# Mutations in a nanobody designed against a peptidase M15B domain

The target was a peptidase M15B domain-containing protein from a Gammaproteobacteria bacterium.

Target sequence: MSKERVFRSVAESNVIVELHQKLGIPADYAARTGLVQQRTPDDLVDIGVDVFDRPQRLRMEAATAWAGLVEAASLDGVTVQLVSAYRSFEYQVDLIQRKVEAGESIREILTRIAAPGYSEHQGGCAVDVTSPGSDSLTELFEETQAFRWLVASAVDHQFVLSYPRSNPYGVVFEPWHWCYQPIE

Starting nanobody (both chains are numbered sequentially): QVQLVESGGGLVQAGGSLRLSCAASGRTSDTLAIGWFRQAPGKERESVAAIELKRGRTHYADSVKGRFTISRDNSKNTVYLQMNSLKPEDTAVYYCAADTQGGGLNPHWYDYWGQGTQVTVSS

Co-folded model of the target and the binder:
């Protein structure tokens, strides 16, 4: 690891620790959950609009893989739709802060929303998905043809289901959340 | 910063109707949907209905389908819940909420909440 990368990593970690303390996030969050600290990418590209007509972005490699996944699904008669993709560190801070202000406990929030710095969406490789006729961000997505297709096929495009039932991360089951795994 | 103010609650006999209003103000550009939720004493908060602000798609809990209608008036930045054929089990505090994440009817994805308006349905 270059000196520049190590130095940047330490500086980002200090900001994260201070914000976690301010939000009431336990100091041992990363160790307890096993979630990986995410780096904000420098190669974000546009991937079109989501089902709410918002422009969305992914890292270049993930964007290429995502396009291939959507095309492969379409050839099999399956429509996979985008709900969200890249979400900034600042977006995550603001989101959690709003939920705390609305009276939710930080412990409950963290079962559904990764702490700032630990969301795979910040890394630019994760998508939340849906399909026609399905509501977004619901466990009922598991019952769709699209979910069955993803279970069988997403790995061929380097996308994996990050939060299956009984995952070790303390995150609820999220059948909509798929993350590109770079080939090294 | 989204502010939500509910109105229109009250006492009504079973079989009657009420119309709830939710006035949204502040920075609403990131809001994807407005939803209605309710909570009876001693019970968990439950979903009632939601409307997507761009496309107008509506979502309803099974317990209210066919009786309740969610709608909006873009000129007044207001979302309505028309409640017909009311039953005693509809008695609750009704909350308006704003969703910036795209979670449909799941209250865990709603970020801004109003203070609530009481609906009481007598038998």
């Amino acid at each position: 690891m270059s000196k520049e990368r190590v130095f940047r990593s330490v500086a980002e970690s200090n900001v994260i620790v201070e914000l976690h303390q301010k939000l009431g996030i336990p100091a041992d969050y990363a160790a307890r959950t096993g979630l990986v600290q995410q780096r904000t990418p420098d190669d974000l590209v546009d991937i079109g609009v989501d089902v709410f007509d918002r422009p969305q972005r992914l890292r270049m490699e993930a964007a290429t893989a995502w396009a291939g996944l959507v095309e492969a699904a379409s050839l099999d008669g399956v429509t996979v739709q985008l709900v969200s993709a890249y979400r900034s560190f600042e977006y995550q801070v603001d989101l959690i802060q709003r939920k705390v202000e609305a009276g939710e406990s930080i412990r409950e929030i963290l079962t559904r929303i990764a702490a700032p710095g630990y969301s795979e969406h910040q890394g630019g490789c994760a998508v939340d998905v849906t399909s026609p006729g399905s509501d977004s961000l619901t466990e009922l997505f598991e019952e769709t043809q699209a979910f069955r297709w993803l279970v069988a096929s997403a790995v061929d495009h380097q996308f994996v289901l990050s939060y299956p039932r009984s995952n070790p991360y303390g995150v609820v089951f999220e059948p909509w959340h798929w993350c590109y795994q770079p080939i090294e | 910063q989204v502010q939500l103010v509910e109105s229109g609650g009250g006492l009504v006999q079973a079989g009657g109707s009420l119309r709830l209003s939710c006035a949204a103000s502040g920075r609403t550009s990131d809001t994807l949907a407005i939803g209605w939720f309710r909570q009876a004493p001693g019970k968990e908060r439950e979903s009632v209905a939601a409307i997507e602000l761009k496309r107008g798609r509506t979502h309803y809990a099974d317990s209210v389908k066919g009786r309740f209608t969610i709608s909006r008036d873009n000129s007044k930045n207001t979302v309505y819940l028309q409640m017909n054929s009311l039953k005693p089990e509809d008695t609750a505090v009704y909350y308006c909420a704003a969703d910036t994440q795209g979670g449909g009817l799941n209250p865990h994805w709603y970020d801004y909440w109003g203070q609530g308006t009481q609906v009481t349905v007598s038998s």

All structures and binding outcomes described here were computed, not measured.

## P107I

When P107I was introduced into the starting design, predicted binding held steady. Neither proline nor isoleucine at this CDR3 position made a stable contact with the target. Elsewhere, the binder's Arg57 and Asn106 gained hydrogen bonds to the target backbone at Ser134 and Leu137, respectively, and its Trp109 gained packing against target Ile113, without evident benefit. The starting design remained the running best.

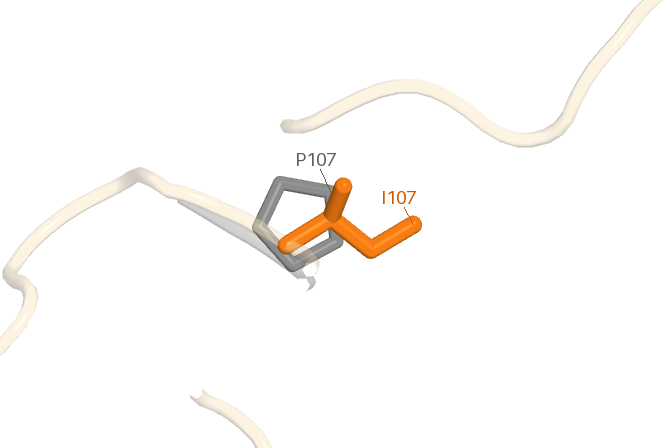
P107I, with the old side chain in gray and the new one in orange; target residues, blue in these close-ups, are too distant to appear here. Only one of the repeated predictions is pictured each time, with dashes for its possible hydrogen bonds; the discussion ignores those that don't recur across predictions.

## R55K+T100L

The predicted affinity of the R55K+T100L candidate came out ahead of the running best. In CDR2, Lys55 preserved the salt bridge that arginine had made with target Asp53 and added a hydrogen bond to the backbone of target Val51. In CDR3, Leu100 packed against target Arg98, to which threonine had been hydrogen-bonded. The aliphatic stem of an arginine can serve as a nonpolar surface, which may suit leucine. Either mutation could have supplied the gain, and both were carried forward.

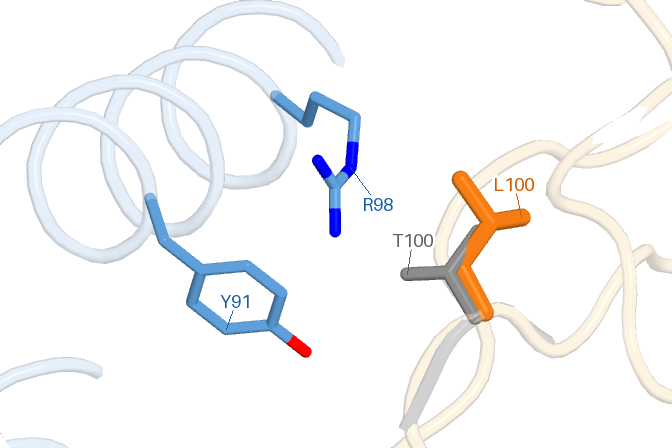
T100L beside target Tyr91 and Arg98.

## E52N

The E52N candidate's modelled grip on the target was far looser than before. Glu52, in CDR2, had packed against target Phe52, whereas the asparagine variant could not be placed on the target with confidence. Asparagine is shorter and uncharged, so reach or charge may have mattered, although one packing contact hardly explained so large a loss. Glu52 was retained.

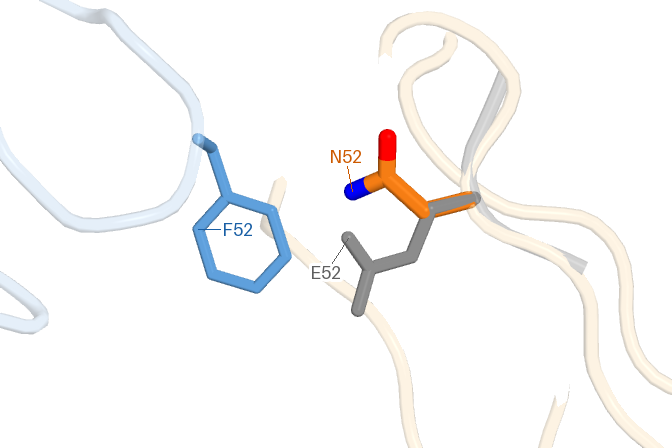
E52N laid onto the earlier design's pose, beside target Phe52.

## G103P+Y110F

The predicted effect of G103P+Y110F was to weaken binding severely, and no reliable pose emerged. In CDR3, Gly103 had only grazed target Ser136 and Leu137, while Tyr110 had hydrogen-bonded through its backbone to target Lys99. Phenylalanine could in principle keep that bond, whereas proline restricts the backbone and might have distorted the loop. The two effects were not separated, and neither mutation was kept.

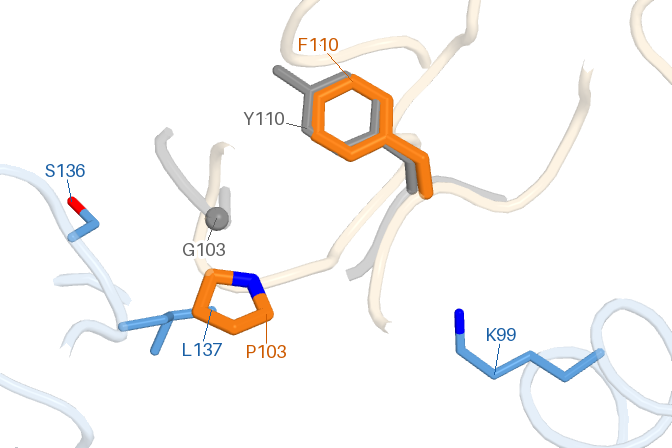
G103P+Y110F laid onto the earlier design's pose, with target Lys99, Ser136 and Leu137.

## G102T

By prediction, G102T left the binder holding the target much less tightly. Gly102, in CDR3, had lain in marginal contact with target Phe52, Val83, Ser136 and Leu137; with threonine, the binding mode became uncertain. A branched side chain may not have fitted among these residues, or the loop may have needed backbone angles accessible mainly to glycine. The mutation was discarded.

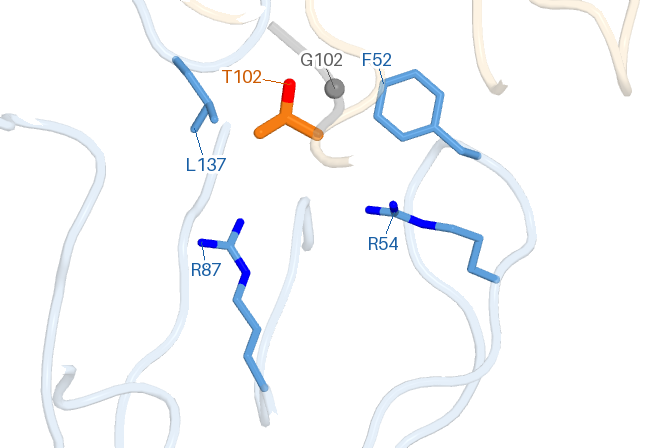
G102T with target Phe52, Arg54, Arg87 and Leu137.

## R57I+G102S

Following R57I+G102S, the complex showed impaired predicted binding. Isoleucine removed the hydrogen bond from CDR2 Arg57 to the backbone of target Val51 and made no lasting contact of its own. Ser102 packed against target Ser136 and Leu137 and bonded to Ser136 through its own backbone. The binder's Trp109 gained a backbone hydrogen bond to target Lys99, but its Glu52 no longer packed against target Phe52. Even a small side chain at position 102 may thus have disturbed the fit, although the arginine was lost at the same time. The running best was unchanged.

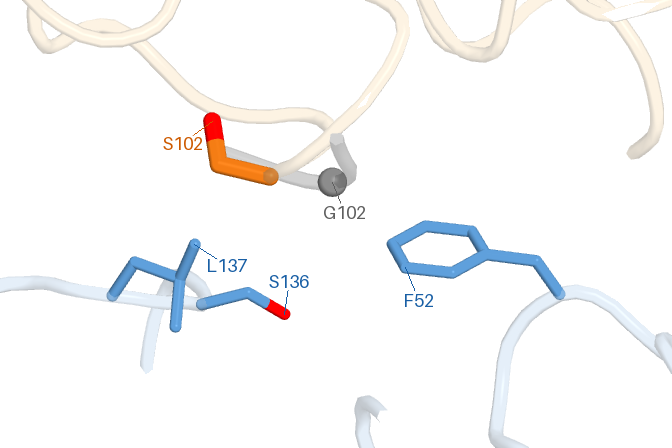
G102S with target Phe52, Ser136 and Leu137.

## H59S

When H59S was introduced into the running best, computed binding stayed about level. His59, in CDR2, had formed a hydrogen bond with target Asp135, and the shorter serine made no consistent contact. That bond therefore appeared to contribute little, as is common when water can satisfy both partners. His59 stayed in place.

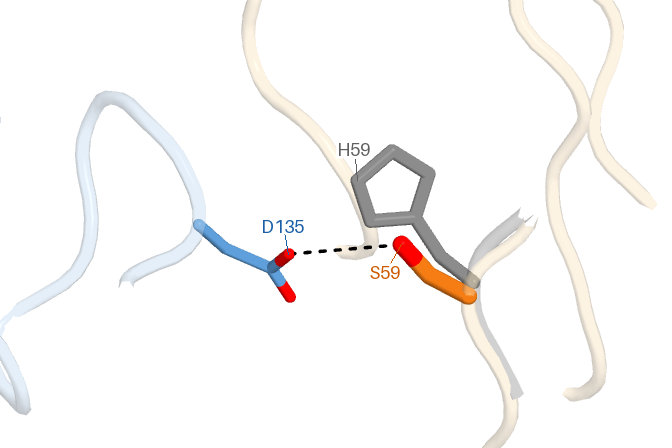
H59S near target Asp135.

## W109A

The computed affinity of the W109A candidate exceeded that of the running best. Trp109, in CDR3, had packed against target Arg112, Ile113, Leu137 and Trp176 and hydrogen-bonded to the Leu137 backbone. Alanine gave all of this up and merely brushed target Lys99, so the contacts did not explain the improvement. Possibly, accommodating the bulky indole had kept the rest of the loop from sitting well. W109A was carried forward.

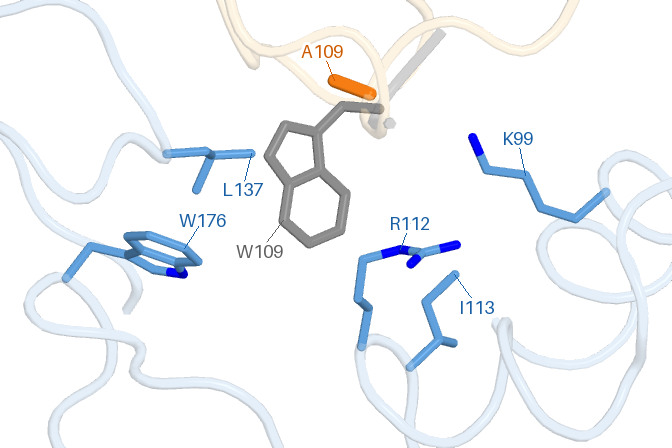
W109A with target Lys99, Arg112, Ile113, Leu137 and Trp176.

## G102F+Y112F

The predicted grip of the G102F+Y112F candidate was much looser than that of the running best, with no trustworthy pose. An aromatic ring replaced Gly102 where it had skimmed target Phe52, Val83, Ser136 and Leu137. CDR3 Tyr112, which had packed against target Arg98, lost only its hydroxyl. Given the threonine and serine results, position 102 was the likelier cause, though this pair did not establish it. Both mutations were dropped.

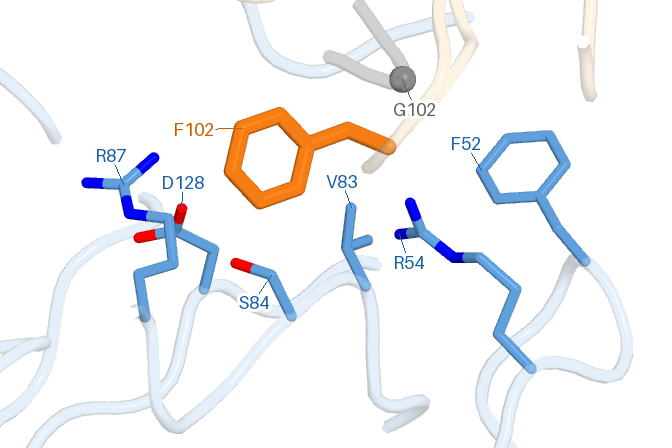
G102F with target Phe52, Arg54, Val83, Ser84, Arg87 and Asp128.

## D111F+Y112D

What D111F+Y112D did to modelled binding was leave it essentially as it was. CDR3 Asp111 had packed against target Arg98 and formed salt bridges with Arg98 and Lys99; phenylalanine instead packed against target Leu95, Arg98, Lys99 and Ile113. Next to it, Asp112 replaced tyrosine's packing on Arg98 with a salt bridge. The binder's Leu100 also gained a backbone hydrogen bond to target Tyr91, while its Leu105 lost packing against target Asp135. This basic, helical surface seemed to accept an acid and an aromatic residue in either order. The running best was retained.

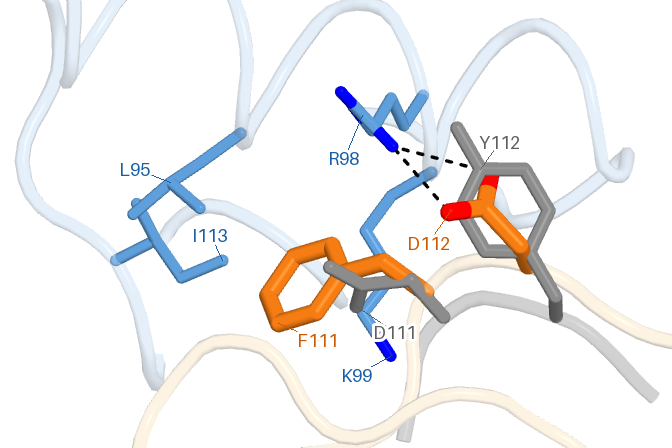
D111F+Y112D with target Leu95, Arg98, Lys99 and Ile113.

## I34M+D99S

I34M+D99S was predicted to leave the binder holding the target more tightly. Neither position 34 in CDR1 nor position 99 in CDR3 made a persistent target contact, before or after. Elsewhere, the binder's Gly104 and Leu105 gained backbone hydrogen bonds to target Asp135. Its His59 lost a hydrogen bond to that aspartate, Leu105 stopped packing against it, and Asp111 lost its salt bridge to target Lys99. One or both mutations may have acted indirectly, repositioning CDR3 so that its backbone could engage the carboxylate. The pair entered the running best.

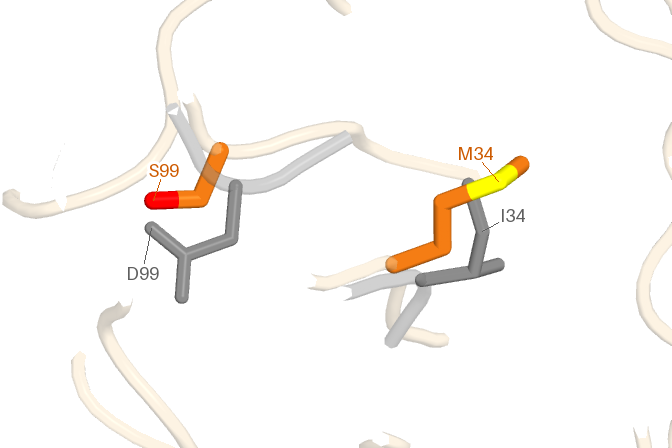
I34M+D99S, with no target residue near enough to be drawn.

## R57I

Following R57I alone, the complex showed roughly unchanged predicted binding. The hydrogen bond from the binder's Arg57 to the backbone of target Val51 again disappeared without replacement, and so seemed dispensable. This pointed to G102S as the source of the earlier decline with R57I+G102S, although the background had since changed. Arg57 was kept.

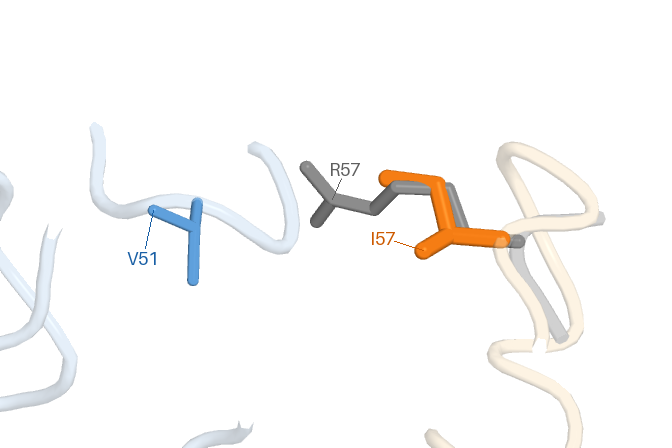
R57I near target Val51.

## L100T+Q101L

When L100T+Q101L was introduced into the running best, predicted binding declined. Thr100 restored the original hydrogen bond to target Arg98 in place of leucine's packing. Its CDR3 neighbor Leu101 packed against target Tyr91 as well as Leu95, which glutamine had already contacted. Together with R55K+T100L, the result was consistent with a preference for nonpolar packing at position 100, but neither candidate isolated that position. The pair was not adopted.

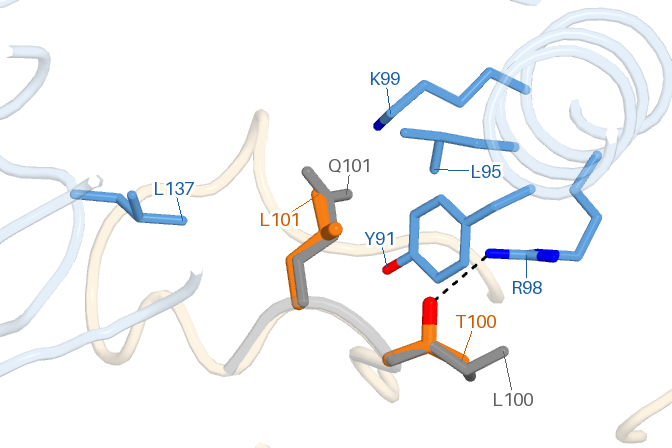
L100T+Q101L with target Tyr91, Leu95, Arg98, Lys99 and Leu137.

## A109W

The modelled affinity of the A109W candidate came out far behind the running best. Where alanine had lightly touched target Lys99 and Leu137, the restored tryptophan packed against target Ile113, Leu137 and Trp176 and bonded to the Leu137 backbone. The binder's His59 regained its hydrogen bond to target Asp135, but Gly104 and Leu105 both lost their backbone bonds to that residue. This supported the inference that the indole made its contacts at the expense of the rest of CDR3. Ala109 was retained.

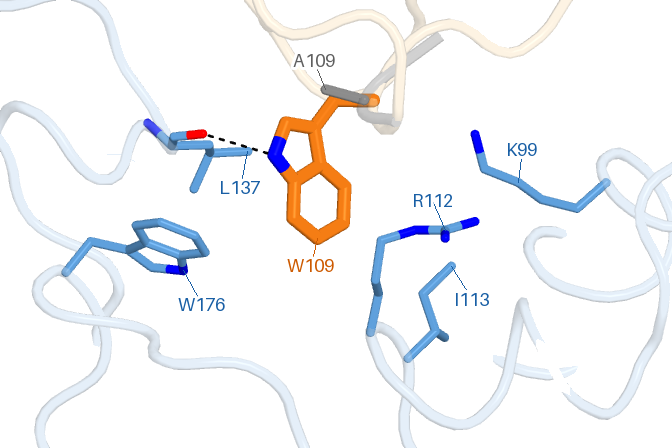
A109W with target Lys99, Arg112, Ile113, Leu137 and Trp176.

## L105I+Y110K

The L105I+Y110K candidate's computed hold on the target was far looser than before, and its placement was unreliable. The binder's Leu105 and Tyr110 had made backbone hydrogen bonds to target Asp135 and Lys99, respectively. Such bonds depend on loop shape, which branching close to the backbone at Ile105 or loss of the ring at position 110 could have altered. Lysine also added positive charge near a basic part of the target. The cause remained unresolved, and both mutations were discarded.

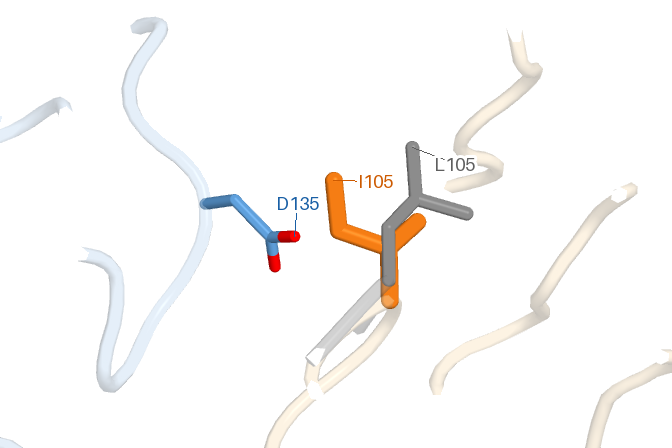
L105I laid onto the earlier design's pose, beside target Asp135.

## K54V+N106S

The computed effect of K54V+N106S was to weaken binding greatly. CDR2 Lys54 had packed against target Asp53, whereas valine made only glancing contact with target Phe52 and Asp53. In CDR3, Ser106 preserved asparagine's hydrogen bond to the backbone of target Leu137. The visible loss was thus at position 54, where a long, basic side chain plausibly suited the nearby acid, but a contribution from N106S could not be excluded. Neither mutation was kept.

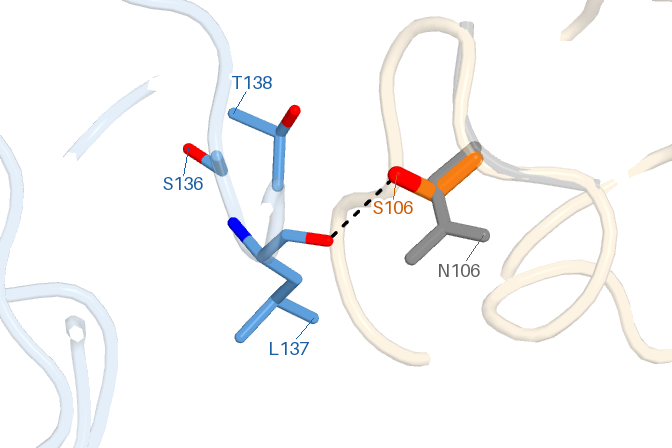
N106S with target Ser136, Leu137 and Thr138.

## K54E

K54E was expected, from its model, to leave the binder much less tightly bound. Glutamate did not maintain lysine's packing against target Asp53 or make any other steady contact, and the binder's pose shifted. Repulsion between the two acids was a plausible cause. Because the valine-containing candidate had also fared poorly, loss of lysine's reach and positive charge may have mattered in itself. Lys54 was retained.

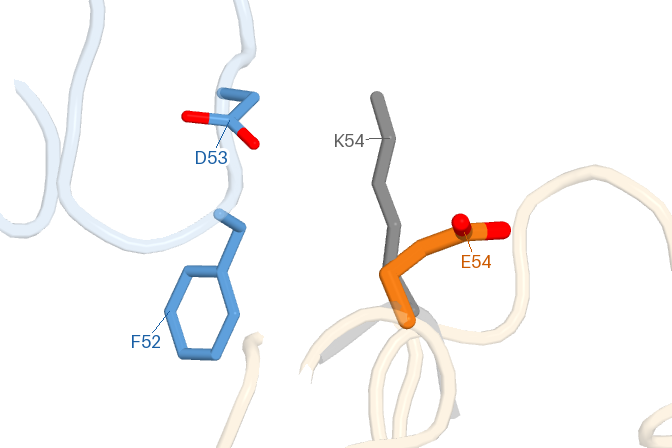
K54E near target Phe52 and Asp53.

## L105D+Y110L

Following L105D+Y110L, the complex showed severely impaired predicted binding. Both new residues kept their backbone hydrogen bonds, Asp105 to target Asp135 and Leu110 to target Lys99. However, Asp105 pressed against the like-charged Asp135, and the binder's Glu52 also came close to it. In CDR2, Lys54 lost its packing against target Asp53, and Lys55 its bond to the backbone of target Val51. Crowding of negative charges offered a likely explanation, though every candidate that replaced Tyr110 had also done badly, always alongside another mutation. The pair was not carried forward.

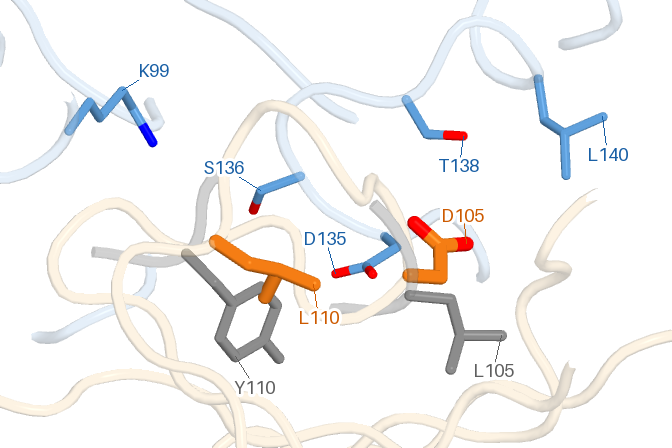
L105D+Y110L with target Lys99, Asp135, Ser136, Thr138 and Leu140.

## Final design

The best design overall carried I34M+R55K+D99S+T100L+W109A. It was predicted to bind far better than the starting nanobody, and its interface was modelled with confidence.

Final sequence: QVQLVESGGGLVQAGGSLRLSCAASGRTSDTLAMGWFRQAPGKERESVAAIELKKGRTHYADSVKGRFTISRDNSKNTVYLQMNSLKPEDTAVYYCAASLQGGGLNPHAYDYWGQGTQVTVSS

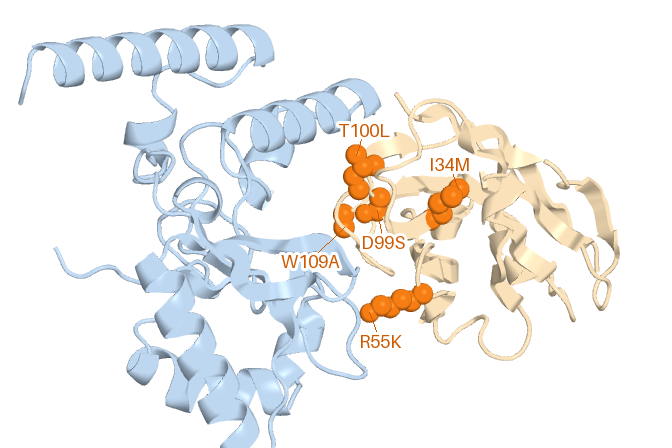
The final complex, with the target in pale blue, the binder in pale orange and side chains that differ from the start as orange spheres.

## What the target wants from a binder

At target Val51 to Arg54, the predictions favored packing by the binder's Leu32 and Glu52, together with lysines at positions 54 and 55 beside target Asp53. Single mutations of Glu52 and Lys54 were very costly, whereas the hydrogen bonds from the binder's Arg57 and His59 appeared optional.

On the helical surface formed by target Leu95, Arg98, Lys99 and Arg112, the favored binder packed with Leu100, Gln101 and Tyr112, formed a salt bridge through Asp111, and hydrogen-bonded through His108 and the backbone of Tyr110. An acid and an aromatic residue served about equally in either order at positions 111 and 112.

At the target's Asp135 to Leu137 loop, the predictions favored hydrogen bonds from the backbone of Gly104 and Leu105 and from Asn106. These went with glycine at binder position 102, a small alanine at 109, and the non-contacting pair Met34 and Ser99. They argued against any tested side chain at 102, tryptophan at 109 and an acid at 54. Less certainly, since only paired mutations were tested, they also disfavored an acid at 105 and replacement of Gly103 or Tyr110. Overall, a well-seated CDR3 appeared to matter more than the number of side-chain contacts.